# Side-chain requirements of a minibinder against FliS

The starting design is an 80-residue helical minibinder that lays its first two helices against a helical surface of the flagellar secretion chaperone FliS from Alphaproteobacteria. All structures and binding effects described here are computed, and none has been measured in a laboratory.

Target sequence: MNAHVHQRAAAAYGQAAQTIPPLRQIVMLYDGAILRLQEAKRAIAENRIEDRHRAVSKAAAIIDALHGCLDFERGGEVATHLDRFYTYVSFRMRLIDVRNDPSICDELIARLGEMRGSWAAIENSEPAATG

Starting binder sequence: SLLKEFLDALEERVEELENSEFSEGNYFALLNLKAPFNFVFAWGKEYGDEDVEEFLKRAKELRKRFLKVFRRFEEERRRR

Structure prediction before any mutation:
């Protein structure tokens, strides 16, 4: 297990040593974004354009929150990597509305799911959680 | 680049609507383009550099085209 990578990942969302967003909250936000993208895909399939837009908007707000909370000083190269990831997701997510394209939903659900798995793995490696 | 691909998609959609007649569906499609335009300008303001400036000029011109379609549809909506 790479403790350095786990420490940098957790630090990417920490303020100074006084407060750090819980890893569980990060995983829950990823789940929320994935849920909204699944809703958007379903709305596209049912030709419910207002519901698609609402779902995309909610997913985008979650990603914007995750992106805006990055701490580049503490997170270093992991924060830089996440910045690039969220930039990509943000642009692709808005294309769902522009193109009405459910394949973008599938792509982002997969990519967010992979990243969620990485966050969940870090959460499960905490000494108290394994104790 | 992500910005080029985004603007290409946005321009394609604006062009489709420019060539479309008014319908409630097309009017709603126009309303949904407001958020993508707001996003690209907000992004450029936050993360812009010298390479982004040219794309923001393009986005500004696309927005003028978008607003022109919007005015045409508003006029036609009032007639109905």

On binder helix 1, L2 rests against target T87, Y88 and F91, L3 meets target F91, and F6 lies across target F91, R94 and L95. Binder E5 forms a salt bridge with target R92.

On binder helix 2, F28 contacts target I49 and E50, N32 sits against target H53, and P36 meets target V98. Further along, binder F39 covers target S90, F91 and R94, while binder W43 leans on target T87 and F91. Each step below makes one mutation in the incumbent, the best design so far.

## The surface around target F91 and V98

In step 1, the predicted verdict on L2K is greatly reduced binding. The leucine lies against target T87 and the rings of Y88 and F91, whereas the lysine variant cannot be placed reliably on the target. A charged amine is costly to remove from water, so it is probably a poor substitute for leucine on this aromatic patch.

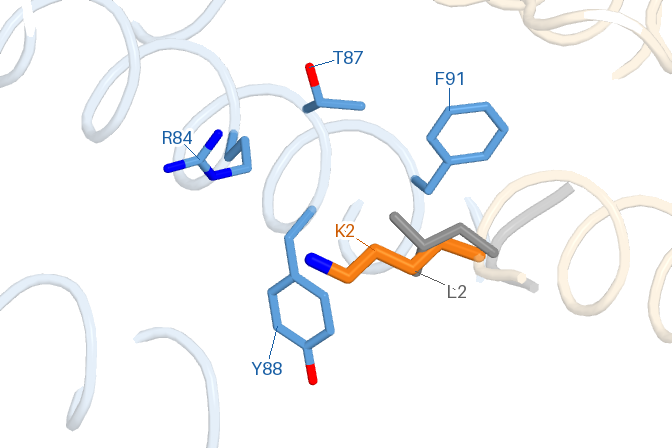
L2K, overlaid on the earlier design's pose, with the old side chain in gray, the new one in orange and target R84, T87, Y88 and F91 in blue. In every panel, a dashed line is a polar contact in that particular model; the description keeps to bonds found in a majority of the models.

Predicted affinity following L10A, in step 2, falls far below that of the incumbent. L10 on helix 1 only grazes target V98, yet the alanine variant has no dependable binding mode. So light a contact does not explain the loss, although the leucine may also help hold the binder's own helices together.

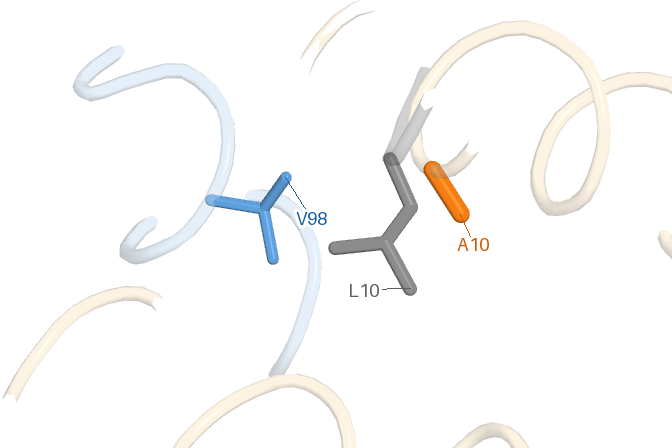
L10A is shown beside target V98.

In step 3, the F39D variant seems from the modelling to bind far less strongly than the incumbent. The helix 2 phenylalanine spans target S90, F91 and R94, and with aspartate the complex becomes uncertain. Aspartate could in principle pair with target R94, but that prospect apparently cannot make up for losing a broad nonpolar ring.

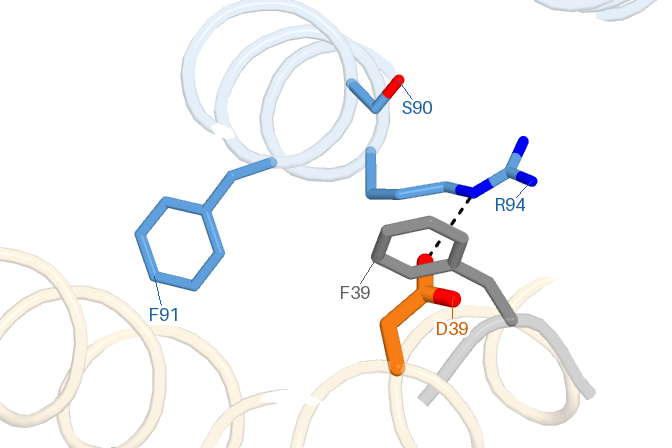
F39D is shown with target S90, F91 and R94.

Once R13F is made in step 4, the binder is expected to grip the target much more loosely than the incumbent does. R13 on helix 1 just brushes target V98, and the variant finds no convincing placement. Although phenylalanine is a plausible partner for valine, this site may need the flexibility or polar tip of arginine.

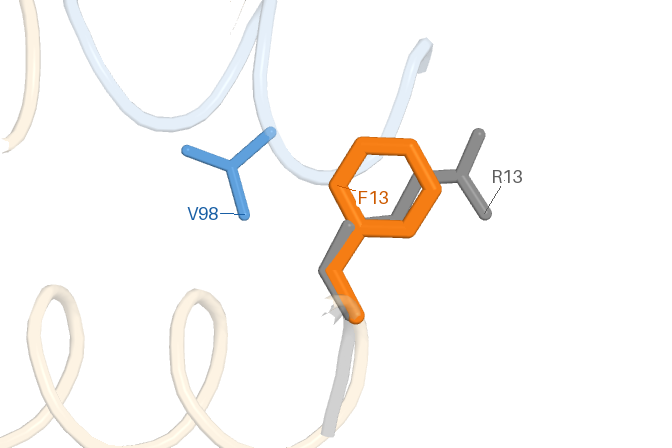
R13F is overlaid on the earlier design's pose beside target V98.

What A9D does in step 5 is sharply reduce predicted binding. The helix 1 alanine lies at the margin of target L95, V98 and R99, and the aspartate variant has no well-defined bound position. Despite the nearby arginine, a carboxylate may be hard to accommodate so close to the target's leucine and valine. The starting design remains the incumbent.

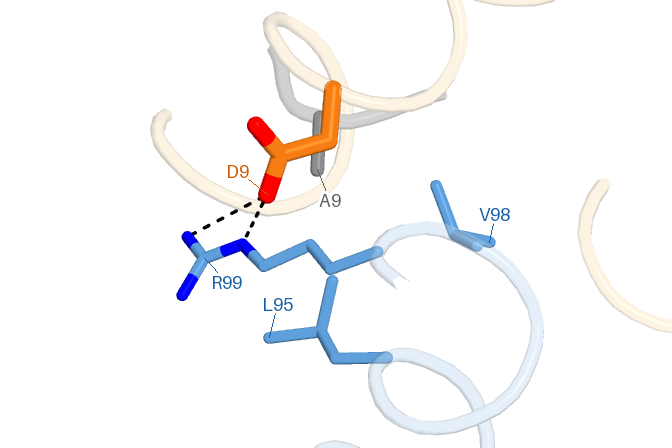
A9D is shown with target L95, V98 and R99.

Carrying L3I, the binder of step 6 forms a modelled interaction that is stronger than the incumbent's. Both leucine and isoleucine rest on target F91 from the start of helix 1, so the contacts do not account for the gain. Isoleucine keeps the size and nonpolar character but branches nearer the backbone, which may fit the ring better. L3I is carried forward.

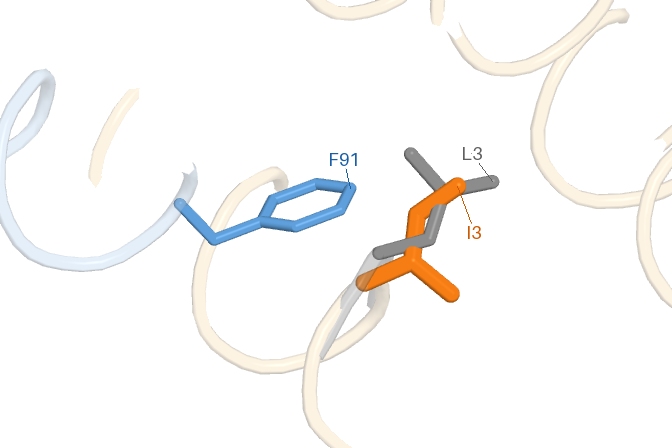
L3I is shown against target F91.

## The two ends of the interface

In step 7, the computed verdict on G25E is reduced binding relative to the new incumbent. G25 on helix 2 has no lasting target contact, and glutamate only skims target N47. Elsewhere, the hydrogen bond from binder Y47 to target D83 disappears. The added side chain may shift how the helix sits, at a cost to its far end, and glycine is retained.

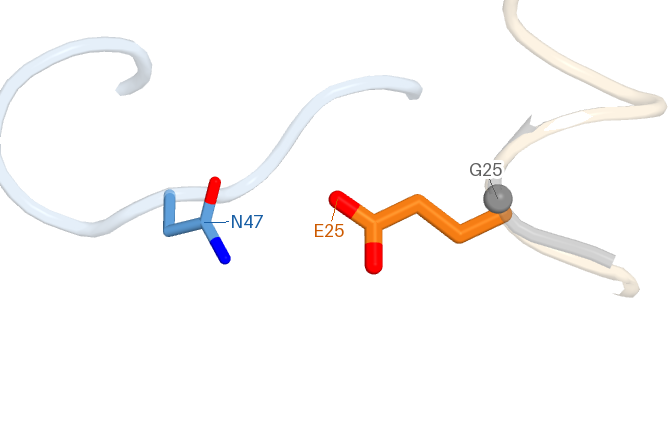
G25E is shown near target N47.

Modelled affinity following L2V, in step 8, decreases steeply against the incumbent. Leucine reaches target T87, Y88 and F91, while the valine variant yields no trustworthy complex. Together with L2K, this suggests that position 2 needs both nonpolar character and sufficient length. Valine's weaker preference for helices may also contribute.

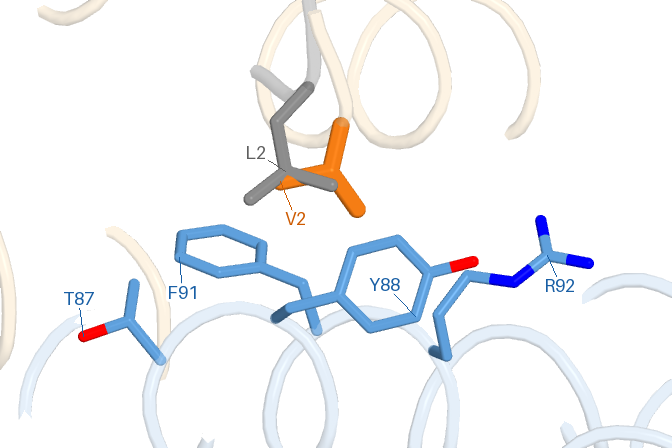
L2V is shown with target T87, Y88, F91 and R92.

The W43I variant of step 9 appears, by prediction, to bind much less strongly than the incumbent. The helix 2 tryptophan covers target T87 and F91, but with isoleucine the binder's placement is unresolved. Both residues are hydrophobic, so the likely deficit is the reach and flat surface of the indole ring.

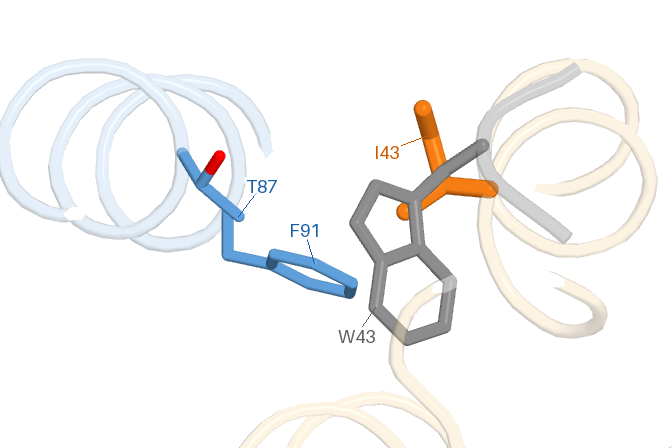
W43I is shown with target T87 and F91.

## The region beside target V98 and R99

Once A9D is made in step 10, this time alongside I3, the binder is predicted to hold the target far more loosely than the incumbent does. In this background A9 sits directly against target R99, which might seem to invite a salt bridge. Aspartate nevertheless gives no reliable complex again, suggesting that a neighbouring opposite charge is not enough to make it fit.

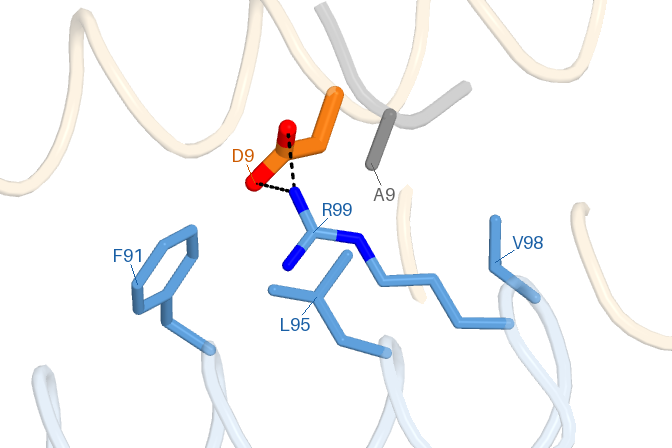
A9D is shown with target F91, L95, V98 and R99.

The effect of A9S in step 11 is to reduce predicted binding. Serine keeps alanine's contact with target R99 and adds a hydrogen bond to it, so the contacts alone do not explain the decline. The bond may not repay the cost of stripping water from the hydroxyl. Serine and aspartate are also both poorer helix formers than alanine, which stays in the incumbent.

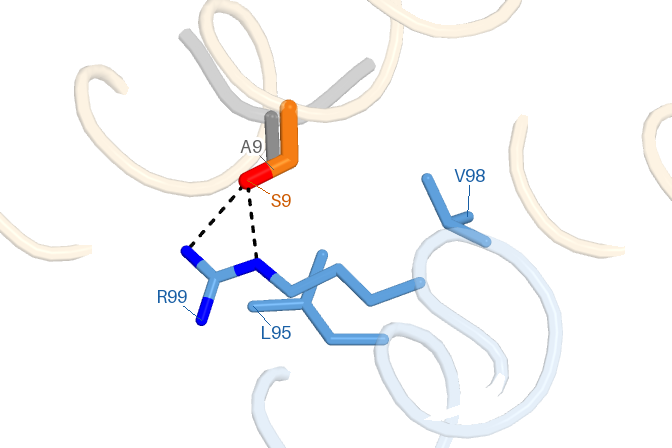
A9S is shown with target L95, V98 and R99.

Carrying L33Y, the binder of step 12 forms a computed interaction that is far weaker than the incumbent's. L33 on helix 2 makes only glancing contact with target V98, and the tyrosine variant settles into no clear binding mode. The larger, rigid ring may crowd either the target or the binder's own helices, though the light original contact leaves the cause open.

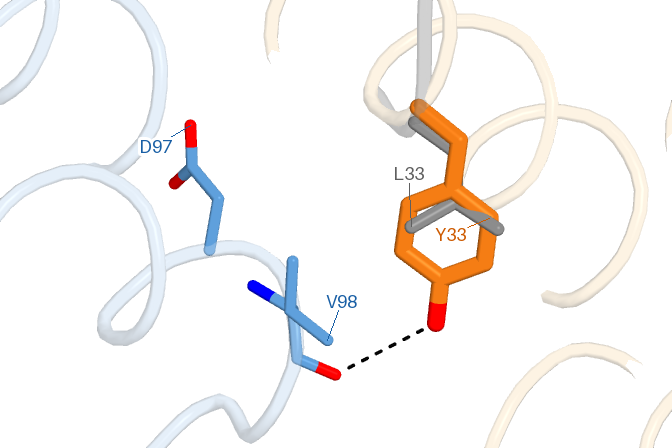
L33Y is shown with target D97 and V98.

## The aromatic contacts at target F91 and R94

In step 13, the predicted verdict on F39Y is a large loss of binding. Phenylalanine fits against target S90, F91 and R94, and adding just a hydroxyl leaves the bound arrangement in doubt. That group may lack room or a hydrogen-bonding partner. Read with F39D, the result points to a snug site that disfavors polar atoms even when the ring is preserved.

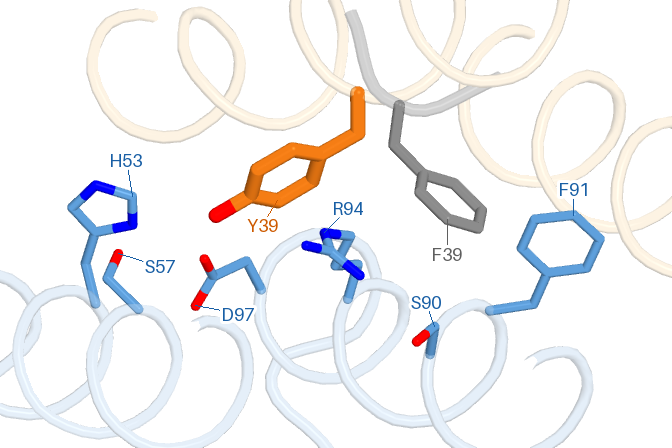
F39Y is shown with target H53, S57, S90, F91, R94 and D97.

Computed affinity following F6V, in step 14, drops far below the incumbent's. F6 extends from helix 1 across target F91, R94 and L95, whereas the valine variant cannot be positioned with any certainty. Valine is probably too short to fill this space, leaving a gap next to the target residues that binder F39 also contacts.

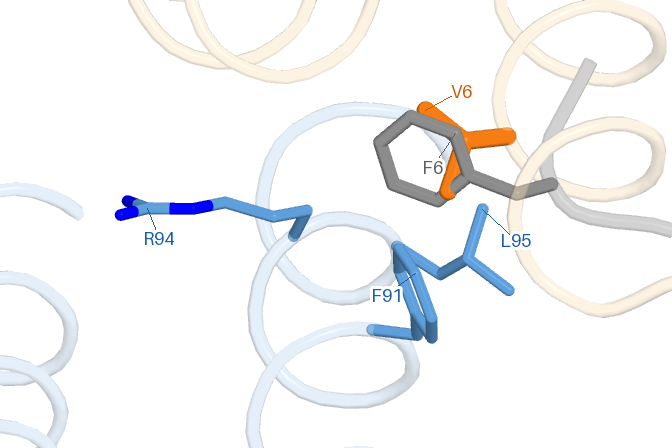
F6V is shown with target F91, R94 and L95.

## The polar patch at target R52, H53 and D97

In step 15, the N32S variant appears in the modelling to bind far more strongly than the incumbent. Asparagine on helix 2 rests against target H53. Serine keeps that contact, forms a hydrogen bond with target R52 and also meets target D97.

The shorter polar side chain plausibly lets this part of the helix nestle closer, with its hydroxyl placed to accept a bond from the arginine. Binder W43 loses its contact with target T87, apparently an affordable trade. N32S joins L3I in the incumbent.

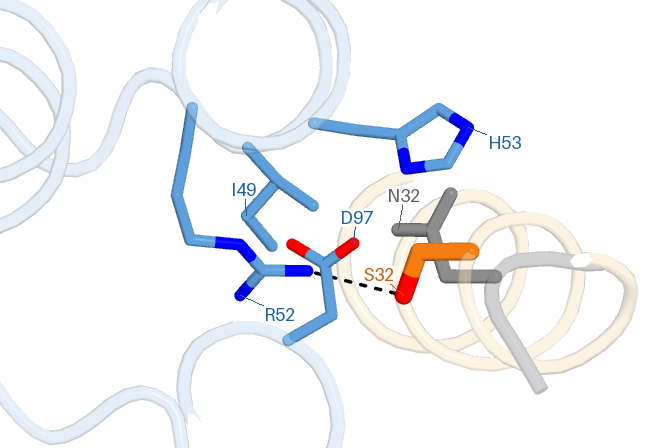
N32S is shown with target I49, R52, H53 and D97.

## Binder helix 3 and the tip of helix 1

Once F70L is made in step 16, the binder is expected to grip the target more tightly than the incumbent does. Neither residue at this helix 3 position contacts the target persistently, and binder L2 loses its contact with target T87, so the interface does not explain the gain. Leucine may alter the packing within the binder that supports helices 1 and 2. F70L is carried forward.

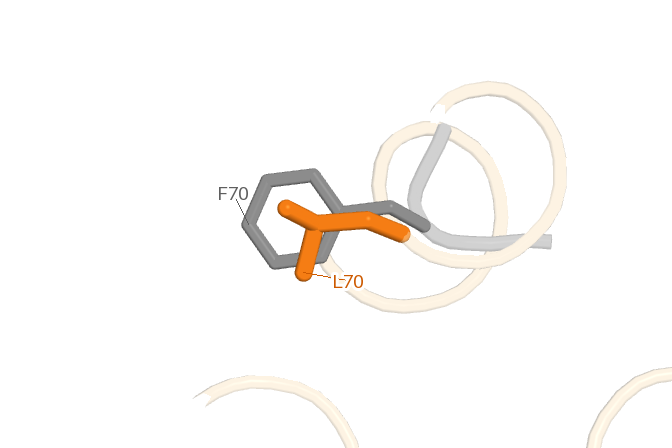
F70L is shown with no target residue close enough to be drawn.

What L2K does in step 17, in this updated background, is greatly reduce predicted binding. Leucine contacts target Y88 and F91, while lysine retains F91 and loses Y88. Its hydrocarbon stem can evidently lie along a ring, but it probably cannot replace leucine's branched, uncharged end. The result agrees with step 1, and L2 stays.

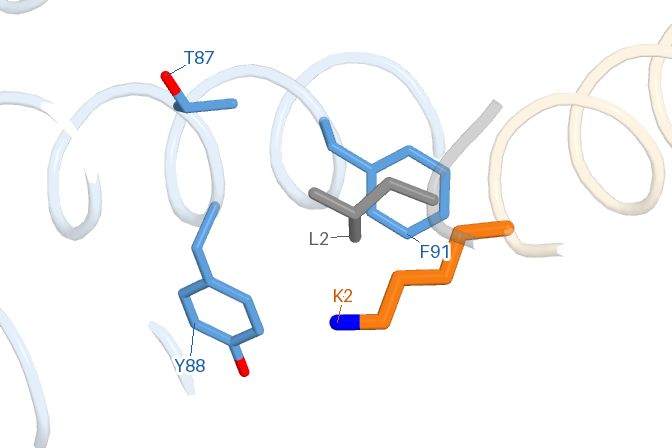
L2K is shown with target T87, Y88 and F91.

## The complete interface

The best design of the series carries L3I, N32S and F70L. It is predicted to bind far better than the starting design, and its interface is modelled with confidence.

Final binder sequence: SLIKEFLDALEERVEELENSEFSEGNYFALLSLKAPFNFVFAWGKEYGDEDVEEFLKRAKELRKRFLKVLRRFEEERRRR

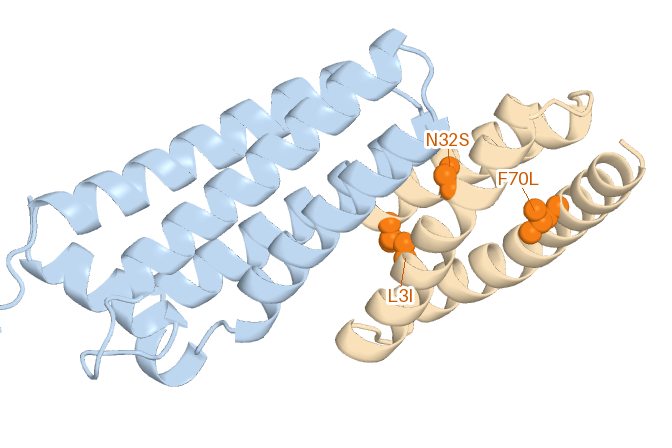
The final complex is shown with the target in pale blue, the binder in pale orange and the side chains that differ from the start as orange spheres.

The predictions favor a binder that surrounds target F91 with closely fitted nonpolar side chains, here L2, I3, F6, F39 and W43. Position 2 favors leucine, which also reaches target Y88, and position 3 favors isoleucine over leucine. Positions 6, 39 and 43 favor aromatic rings, with phenylalanine much preferred to tyrosine at 39.

A second cluster gathers around target V98. In the final design, binder L10, R13, L33 and P36 all lie against it, and R13 also hydrogen-bonds to its backbone. Among the residues compared, the predictions favor leucine at 10 and 33, arginine at 13 and alanine at nearby position 9. At the target's polar patch of R52, H53 and D97, they favor a small hydrogen-bonding serine at binder position 32. The salt bridge from binder E5 to target R92 and the contact of binder F28 with target I49 and E50 persist, although these binder positions, like P36, are untested.

The changes that the predictions disfavor are charge at binder positions 2, 9 and 39, an added hydroxyl at 9 or 39, smaller side chains at 2, 6, 10 and 43, aromatic replacements at 13 and 33, and glutamate at 25. Overall, they favor keeping the nonpolar clusters filled without crowding and placing a small polar side chain where the target offers polar partners.